The target is DNA polymerase III subunit chi from a Gammaproteobacteria bacterium, possibly one domain of it.

Target sequence: MIFYYLISKLKKIAFFYILNDINQYRNNICQVIKQYYKKEYKIVVVANSDDLIEEIDNELWKFEQISFIPHTTYKKLDSTAPIIICKKNQIPENLVNSEFEILINLSDDFPKDYERYKIIIEFVLPDENMKKKSRDHYIMYKKNNFETIHEKILANG

Starting binder, a nanobody (VHH) numbered sequentially along its chain: EVQLQESGGGLVQAGGSLRLSCAASGSISRYLAMGWYRQAPGKQREVVAVITLGGSTVYVDSVKGRFTISRDNAKNTVYLQMNSLKPEDTAVYYCNVVNLRGIVEGEWGKGTLVTVSS

The two are predicted to dock like this:
């Protein structure tokens, strides 16, 4: 029995990272990207707006002084990049293959392609409307047999 | 990184039970999963059971229904309850931290020997 085969039978995971301070949002997104990139995962990041994509892109270049995290946006597609940052309706299906096991969902929508990923990451923002959206997503992940985990902000430990 | 110490092994007759413990030097909550493994004489180390941070479990077919993996985050410990033991379960048992791609991320300990006599 191969080791990977047994692990592949585990439930997929939906992580809900709880943010106390909205000002730390972009930094925490980058820390999560770094954490999984260092473990050699390939990541899709889906955002609502070009503004957020640009902020994450800029933050990734500045996140570590001497460390660059290779990534591409939908505007400059690189078929070898381990991190793809795009809007919901612009996921490059020809580049997102089975090696992309992680979705970071920064959009307001429940992801249409949720079954593709082993790990889906959501951020719970402190606003009550955003908390309600996170609860709705939580219910949908549970309905679809995901293991759900709530975690306090990574930057503080 | 994280150091792991296995205990609870011993000599037991077939049909008996043992409870293995895995104490970790660092927080196991930083890892997505913990696994129990075993290595029989002359064989390669193989996975037995895995438990995720959220409590989901998987088992190899040969131990399903007989073994139960569990975790106690407050004690930073993972357990393997082994019931209805068979001579085929004789092995050195190890625990480790593992990611969801099946890659072990910690240092292997010395293990704990389980001998099941017929």
């Amino acid at each position: 029995m191969i080791f990977y085969y047994l692990i592949s039978k585990l439930k997929k995971i939906a992580f809900f990272y709880i943010l106390n301070d909205i000002n730390q949002y972009r930094n925490n997104i980058c820390q999560v990207i770094k954490q999984y990139y260092k473990k050699e995962y390939k990541i899709v990041v889906v955002a609502n707006s070009d503004d957020l994509i640009e902020e994450i892109d800029n933050e990734l270049w500045k996140f570590e002084q001497i460390s660059f995290i290779p990534h591409t946006t939908y505007k400059k597609l690189d078929s070898t990049a381990p991190i793809i940052i795009c809007k919901k309706n612009q996921i490059p299906e020809n580049l997102v293959n089975s090696e992309f096991e992680i979705l970071i969902n920064l959009s307001d929508d429940f992801p249409k392609d949720y079954e593709r990923y082993k790990i889906i990451i959501e951020f719970v923002l402190p606003d009550e409307n955003m908390k309600k959206k996170s609860r709705d997503h939580y219910i949908m992940y549970k309905k679809n047999n995901f293991e759900t985990i709530h975690e306090k902000i990574l930057a503080n430990g | 990184e994280v150091q792991l110490q296995e205990s609870g092994g011993g000599l037991v007759q077939a049909g008996g039970s043992l409870r293995l413990s895995c104490a970790a030097s660092g927080s196991i909550s930083r890892y997505l999963a913990m696994g129990w493994y075993r290595q029989a004489p002359g064989k390669q180390r193989e996975v037995v059971a895995v438990i995720t941070l959220g409590g989901s479990t998987v088992y190899v077919d040969s131990v399903k229904g007989r073994f139960t993996i569990s975790r106690d985050n407050a004690k930073n410990t993972v357990y393997l309850q082994m019931n209805s033991l068979k001579p085929e379960d004789t092995a050195v048992y190890y625990c480790n931290v593992v990611n969801l791609r099946g890659i072990v991320e910690g240092e292997w300990g010395k293990g704990t020997l389980v001998t099941v006599s017929s």

The structures and the effects of every substitution described here are computed, inferred from modelled interfaces and not measured in any experiment.

### Round 1: V58G, N99H, E105D

The starting design is the first running best. Its V58, in CDR2, packs against target L6, K9 and L10. In CDR3, N99 only grazes target I7 and Y41, while E105 forms a salt bridge with target K39. The round makes three substitutions: V58G, N99H and E105D.

The V58G, N99H, E105D variant should bind the target less tightly than the running best, which stays as it was. The model gives no dependable placement for the variant, so its new contacts can't be read. One likely factor is that glycine has no side chain to cover the greasy patch around L6 and L10, but the three changes are not separated.

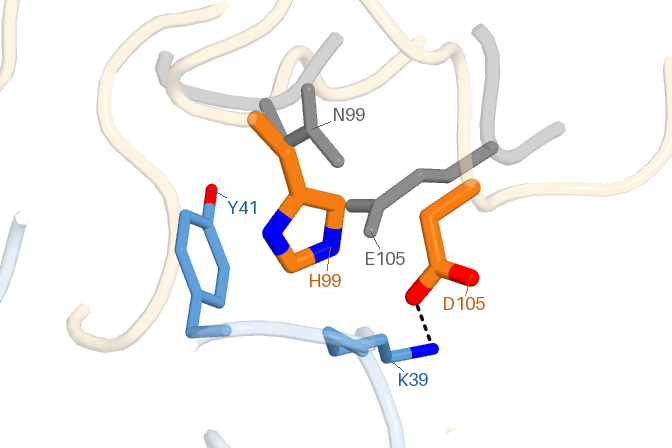
Close-up of N99H and E105D near target K39 and Y41, with the old side chains in gray, the new ones in orange and the target's residues in blue. The close-ups each come from a single predicted structure, whose polar contacts are dashed; the text goes by what most predictions agree on, which may be fewer bonds.

### Round 2: T52H

T52 sits in CDR2, where it packs on target L10 and hydrogen-bonds to target E147. The substitution is T52H, which swaps a small hydroxyl side chain for a larger ring.

Versus the running best, the T52H variant is probably the weaker binder, and it is set aside. No reliable pose comes back to show what H52 touches. The bulkier ring may not fit where threonine meets both a nonpolar and an acidic neighbor.

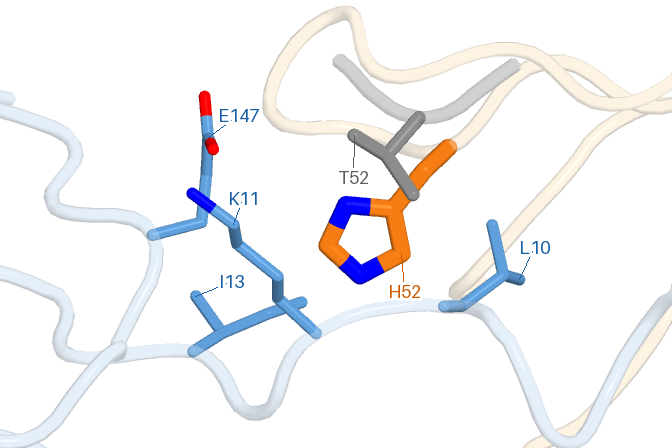
Close-up of T52H with target L10, K11, I13 and E147.

### Round 3: L53W, E105D

L53, in CDR2, packs on target I149. E105, in CDR3, holds its salt bridge with target K39. This round pairs L53W with E105D: a much larger aromatic at one site, a shorter acid at the other.

The L53W, E105D variant, set against the running best, is predicted to be a weaker binder of the target. The running best is unchanged. The modelled pose is too uncertain to read contacts from. Aspartate keeps the negative charge but offers less side chain to cover K39, which may contribute; how much tryptophan matters is left open.

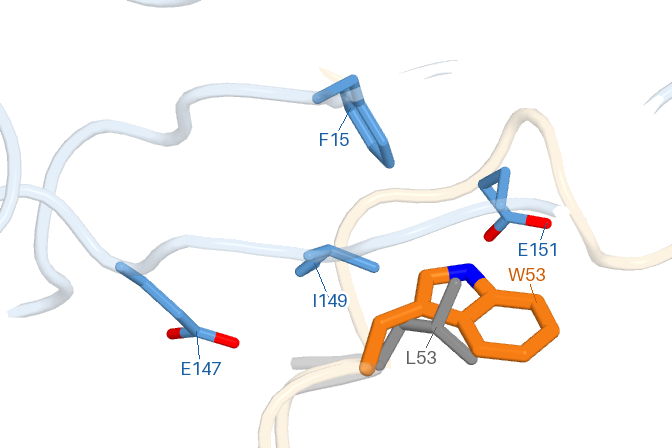
Close-up of L53W with target F15, E147, I149 and E151.

### Round 4: G54N, Y59F, L100F

G54, in CDR2, makes a hydrogen bond from its backbone to target E147. Y59, also in CDR2, brushes target L6. L100, in CDR3, packs on target I13 and I119, and its backbone hydrogen-bonds to target Y41. The substitutions are G54N, Y59F and L100F.

Logged as G54N, Y59F, L100F, the binder is now predicted to bind the target less readily, so none of the three is kept. The variant's contacts can't be resolved with confidence. A rigid phenylalanine ring may be harder to accommodate than leucine between I13 and I119, though the blame could lie with any of the three.

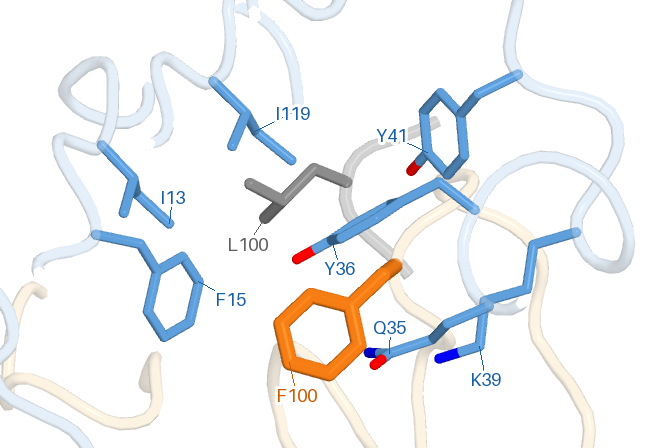
Close-up of L100F, laid onto the earlier design's pose, with target I13, F15, Q35, Y36, K39, Y41 and I119.

### Round 5: G54D, E105R

Again G54 offers its backbone hydrogen bond to target E147, and E105 its salt bridge to target K39. The substitutions are G54D and E105R, so both sites change in charge.

My guess is that G54D with E105R weakens binding, and the running best carries on without them. The prediction doesn't settle on a pose. The probable reason is like charges brought together: an acid near E147 and a base near K39.

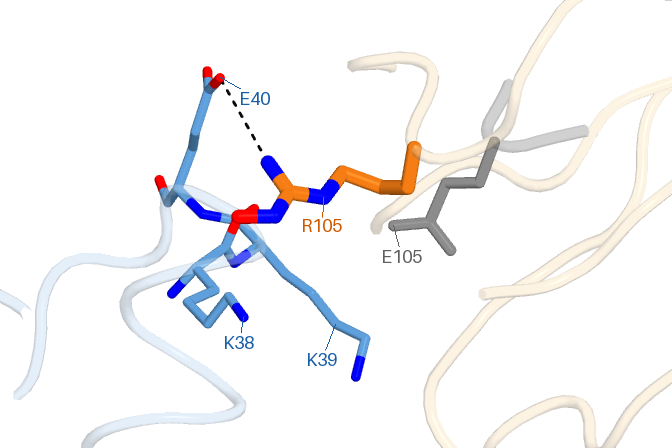
Close-up of E105R with target K38, K39 and E40.

### Round 6: V98F, L100V, R101Y

Three CDR3 neighbors change at once. V98 packs on target F3. L100 packs on target I13 and I119, with a backbone hydrogen bond to target Y41. R101 packs on target Y41 and E101 and forms a salt bridge with E101. The substitutions are V98F, L100V and R101Y.

The V98F, L100V, R101Y variant should bind the target less tightly than the running best, which is retained. Its contacts remain unresolved. Tyrosine can't replace arginine's positive charge opposite E101, a plausible part of the loss, but the round doesn't isolate it.

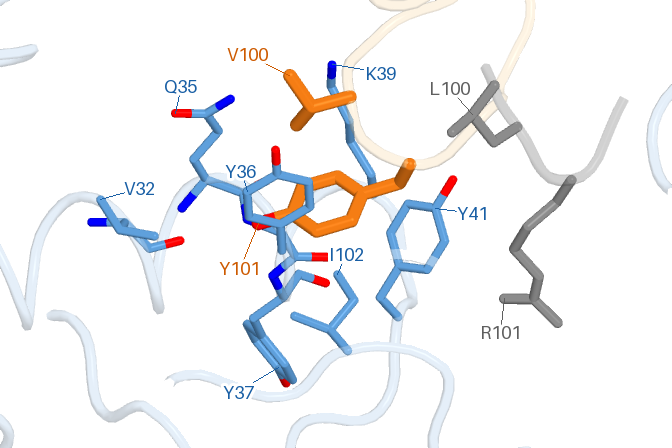
Close-up of R101Y and L100V, laid onto the earlier design's pose, with target V32, Q35, Y36, Y37, K39, Y41 and I102.

### Round 7: L53R, G54Q, S56D

All three sites are in CDR2. L53 packs on target I149, G54 hydrogen-bonds through its backbone to target E147, and S56 hydrogen-bonds to the same E147. The substitutions are L53R, G54Q and S56D.

Versus the running best, the L53R, G54Q, S56D variant is probably the weaker binder, and the starting design still leads. No trustworthy arrangement emerges. Aspartate at 56 would place a negative charge near acidic E147, a likely handicap, though the other two changes may share in it.

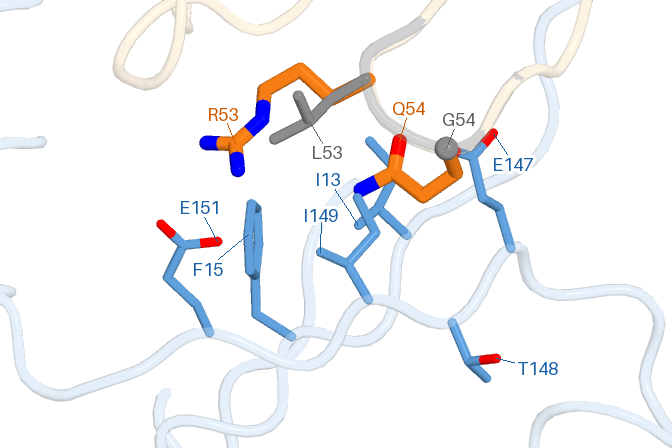
Close-up of L53R and G54Q, laid onto the earlier design's pose, with target I13, F15, E147, T148, I149 and E151.

### Round 8: A33L, T57A, V58A

A33, in CDR1, has no steady contact with the target. In CDR2, T57 lies at the margin of target L10, and V58 packs on target L6, K9 and L10. The substitutions are A33L, T57A and V58A.

The A33L, T57A, V58A variant, set against the running best, is predicted to be a far stronger binder of the target. It becomes the new running best. L33 now packs on F3, A57 stays marginal, and A58 keeps L6 and L10 but lets go of K9. Nearby, V50 trades I7 for L6 and L10, V47 loses F3, and the S56 side chain moves its hydrogen bond from E147 to the backbone of K11. Added nonpolar cover from L33 and a closer fit around the smaller A58 may both help; the shares are unknown.

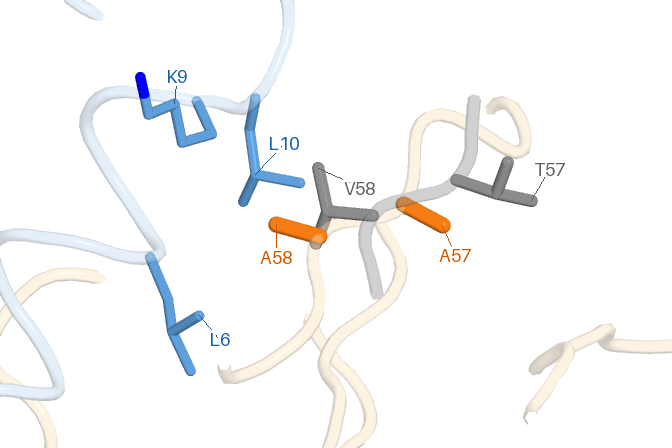
Close-up of V58A and T57A with target L6, K9 and L10.

### Round 9: S56T

In the running best, S56 packs on target K11, its side chain hydrogen-bonds to the backbone of K11, and its own backbone hydrogen-bonds to target E147. The substitution, S56T, adds one methyl group and keeps the hydroxyl.

Logged as S56T, the binder is now predicted to bind the target less readily, and serine stays. T56 packs on L10 and its side chain hydrogen-bonds to E147, but the contacts with K11 are gone. Losing that bond to K11 is the likeliest cost.

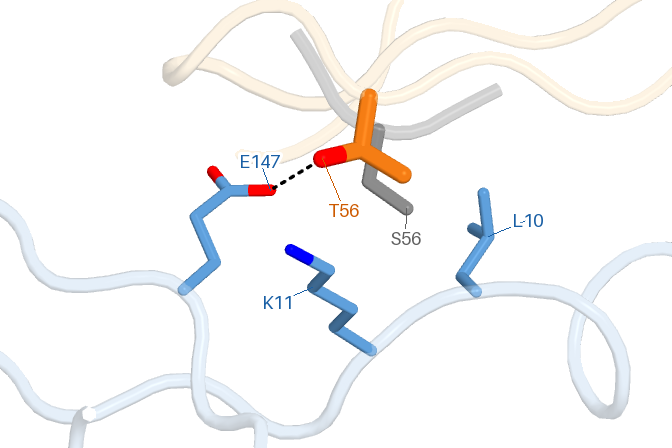
Close-up of S56T with target L10, K11 and E147.

### Round 10: L53N, G54R, E105P

L53 now packs on target F15 and I149. G54 keeps its backbone hydrogen bond to target E147, and E105 packs along target K39. The substitutions are L53N, G54R and E105P.

My guess is that L53N, G54R and E105P together weaken binding greatly; the running best is untouched. The model can't place this variant firmly. Asparagine's polar amide is a poor match for F15 and I149, which may account for some of the drop.

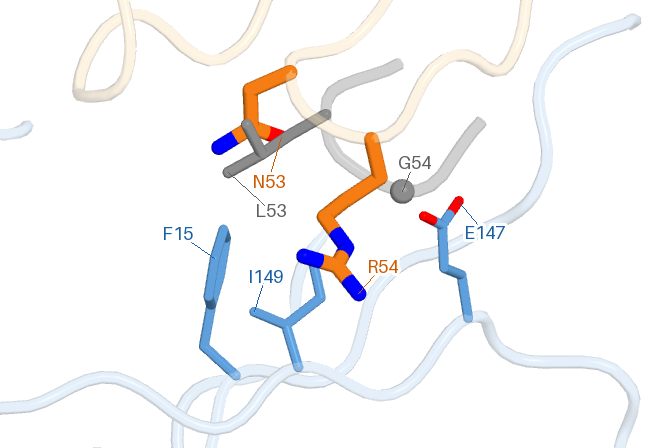
Close-up of G54R and L53N with target F15, E147 and I149.

### Round 11: L53Y

The same L53, packed on target F15 and I149, is changed alone to a larger aromatic with a hydroxyl: L53Y.

The L53Y variant should bind the target about as well as the running best, so leucine is kept. Y53 holds I149 but not F15. Binder R30 takes up F15 and I149 and hydrogen-bonds to the backbone of H150, while giving up its backbone bond to K39; L32 loses F15 and I119. These gains and losses seem to cancel.

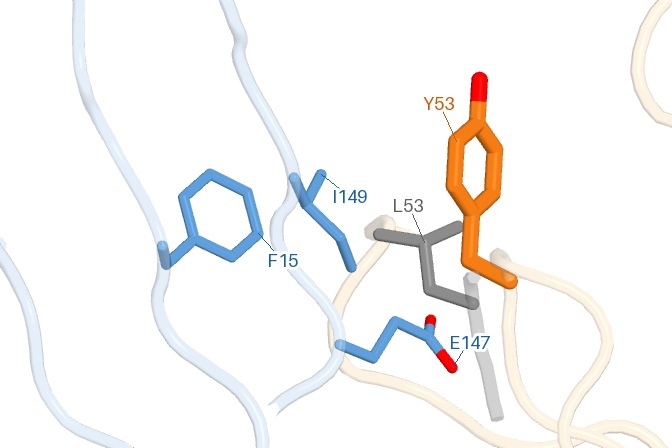
Close-up of L53Y with target F15, E147 and I149.

### Round 12: L53I, L100M

L53 packs on target F15 and I149. L100 packs on target Y41, K118 and I119, and its backbone hydrogen-bonds to Y41. The substitutions are L53I and L100M, both nonpolar for nonpolar.

Versus the running best, the L53I, L100M variant is probably the stronger binder, and both changes are carried forward. I53 keeps I149. M100 packs on I7 and Y41 and retains the backbone bond to Y41. R101 gains packing on Y41 and E101, and I103 on E40. Methionine's flexible side chain may settle well among these residues, but the pair is not separated.

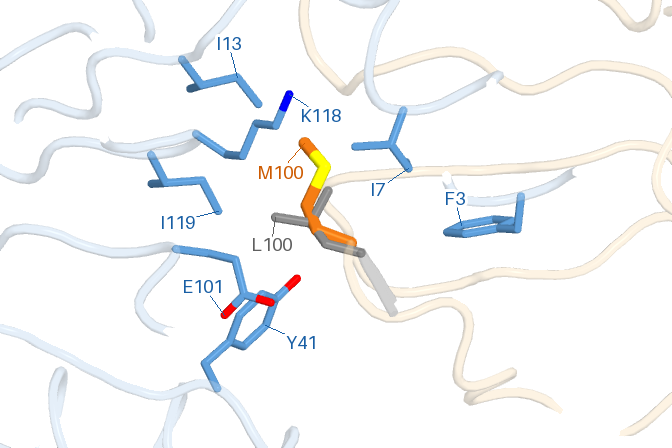
Close-up of L100M with target F3, I7, I13, Y41, E101, K118 and I119.

### Round 13: Y59L

Y59, at the edge of CDR2, has only slight contact with target Y5 and L6. The substitution is Y59L, which removes the ring and its hydroxyl.

The Y59L variant, set against the running best, is predicted to be a roughly equivalent binder of the target, and Y59 stays. L59 still skims L6. V47 gains packing on F3, while the R101 side chain loses a hydrogen bond to the backbone of E99. A residue with so little contact probably has little to lose.

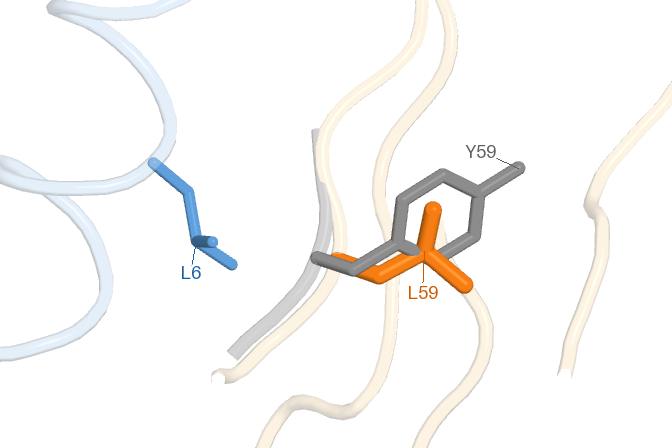
Close-up of Y59L with target L6.

### Round 14: S56V

S56 packs on target K11 and its side chain hydrogen-bonds to that residue's backbone. The substitution is S56V, which replaces the hydroxyl with a nonpolar branch.

Logged as S56V, the binder is now predicted to bind the target far less readily, and serine is kept again. The new pose is not dependable. Valine's side chain can't hydrogen-bond, so the link to K11 would be lost, a likely reason for the size of the drop.

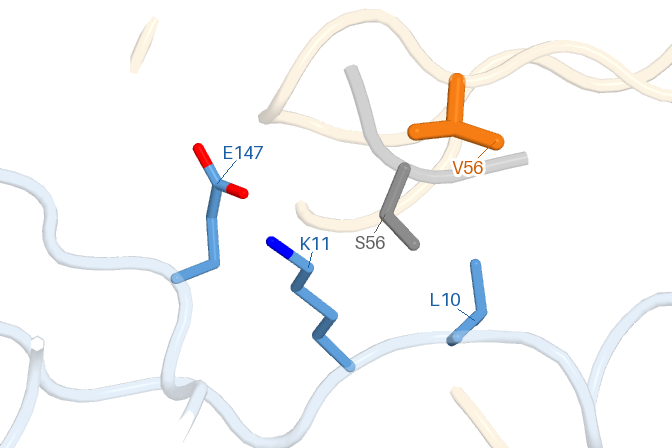
Close-up of S56V with target L10, K11 and E147.

### Round 15: G55N, A58V, Y59V

In CDR2, G55 lies near target E147 with little contact, A58 packs on target L6 and L10, and Y59 touches Y5 and L6 lightly. The substitutions are G55N, A58V and Y59V; the second restores the original valine.

My guess is that G55N, A58V and Y59V together weaken binding, so the running best holds. V58 regains K9 alongside L6 and L10, and L33 gains I7, yet V50 loses L6 and R101 loses Y41. K64 also comes near K9, like charge to like. The extra bulk at 58 may push V50 off L6, though the other changes could contribute.

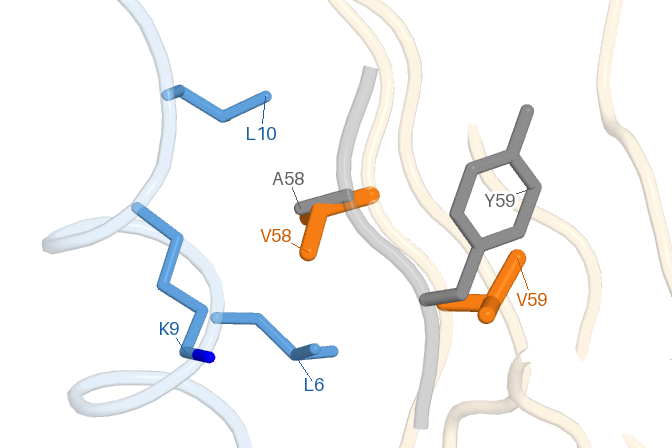
Close-up of A58V and Y59V with target L6, K9 and L10.

### Round 16: E105L

E105, late in CDR3, packs along target K39 without a salt bridge in the running best. The substitution is E105L, an acid exchanged for a nonpolar side chain.

The E105L variant should bind the target more tightly than the running best, and it takes over that role. L105 still packs on K39, now joined there by Y31; L32 gains I13 and M100 gains I119. M100 loses its backbone bond to Y41, and R101 loses Y41 and its bond to the backbone of E99. Leucine probably packs well against the carbon chain of K39.

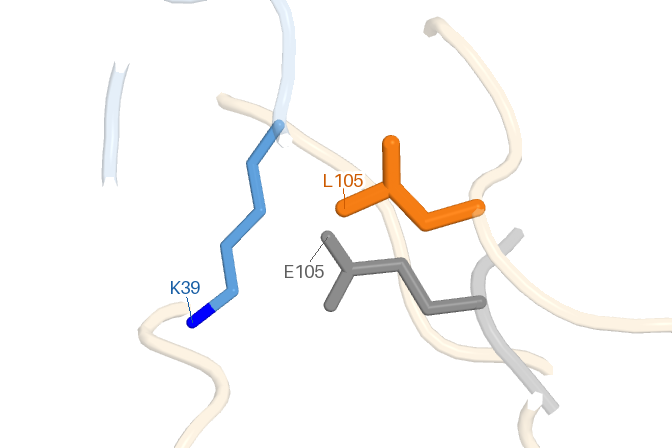
Close-up of E105L with target K39.

### Round 17: R30F, S56A

R30, in CDR1, hydrogen-bonds through its backbone to target K39. S56 packs on target K11, bonds to that residue's backbone through its side chain, and bonds to target E147 through its own backbone. The substitutions are R30F and S56A.

Versus the running best, the R30F, S56A variant is probably much the weaker binder, and neither change is kept. F30 turns to Y17 and Q35 and loses the bond to K39. A56 keeps its backbone bond to E147 but not its contacts with K11. Alanine's missing hydroxyl is a likely part of the cost; the share due to F30 is unclear.

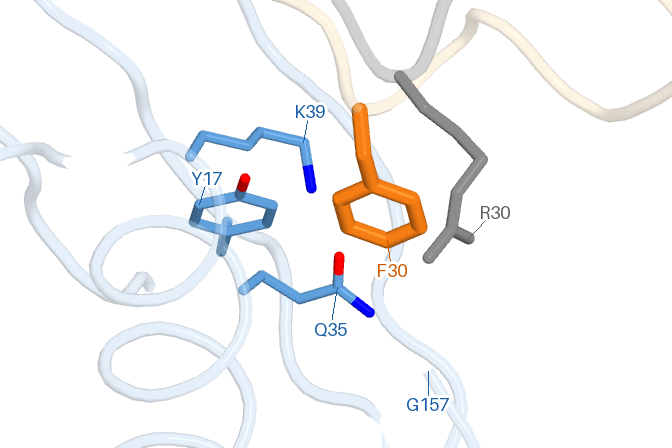
Close-up of R30F with target Y17, Q35, K39 and G157.

### Round 18: Y31F

Y31, in CDR1, packs on target K39. The substitution is Y31F, which removes only the hydroxyl.

The Y31F variant, set against the running best, is predicted to be about an equal binder of the target, so tyrosine stays. F31 packs on K39 as before, though L32 loses I13. The ring, rather than the hydroxyl, seems to supply what matters here.

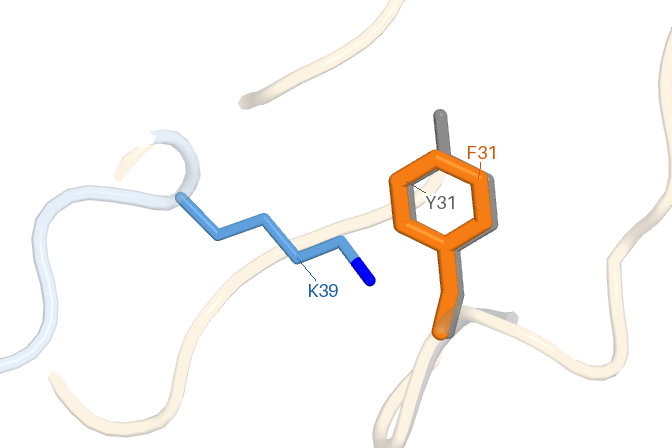
Close-up of Y31F with target K39.

### The overall best

The best design is the one from round 16. It carries A33L, L53I, T57A, V58A, L100M and E105L, and it is predicted to bind far better than the start.

Final binder sequence: EVQLQESGGGLVQAGGSLRLSCAASGSISRYLLMGWYRQAPGKQREVVAVITIGGSAAYVDSVKGRFTISRDNAKNTVYLQMNSLKPEDTAVYYCNVVNMRGIVLGEWGKGTLVTVSS

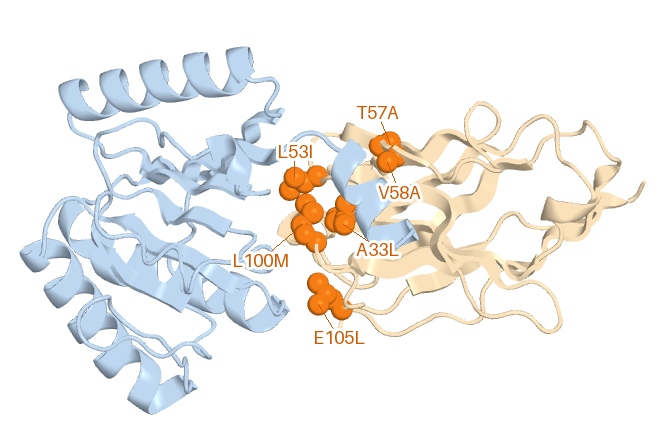
The whole final complex, with the target in pale blue, the binder in pale orange and the side chains that differ from the start as orange spheres.

### What this target wants from a binder

The predictions favor a nonpolar CDR2 surface over target L6, L10 and I149, fixed in place by a few exact hydrogen bonds. Position 56 gives the clearest lesson: keep serine, which reaches the backbone of K11. Threonine and valine each lose ground alone, and alanine and aspartate appear only in losing combinations. T52 is also best left alone, at least against histidine.

At 58, a small alanine looks best, although it arrived with A33L and T57A; glycine and valine there appear only in weaker combinations. At 53, leucine, isoleucine and tyrosine all serve, while asparagine and arginine appear only in losing sets. G54 should probably stay glycine, since every replacement tried came in a weaker combination.

In CDR3, leucine at 105 suits K39, and the acid it replaces is not needed. Methionine at 100 looks favorable, though it was tested only with L53I. R101 faces E101 with the opposite charge and is worth keeping, with the caution that its one replacement was never tested alone. Positions 31 and 59 tolerate the single changes tried, Y31F and Y59L. Avoid placing acids near E147 or bases near K39, and avoid giving up the hydroxyl at 56 for extra nonpolar bulk.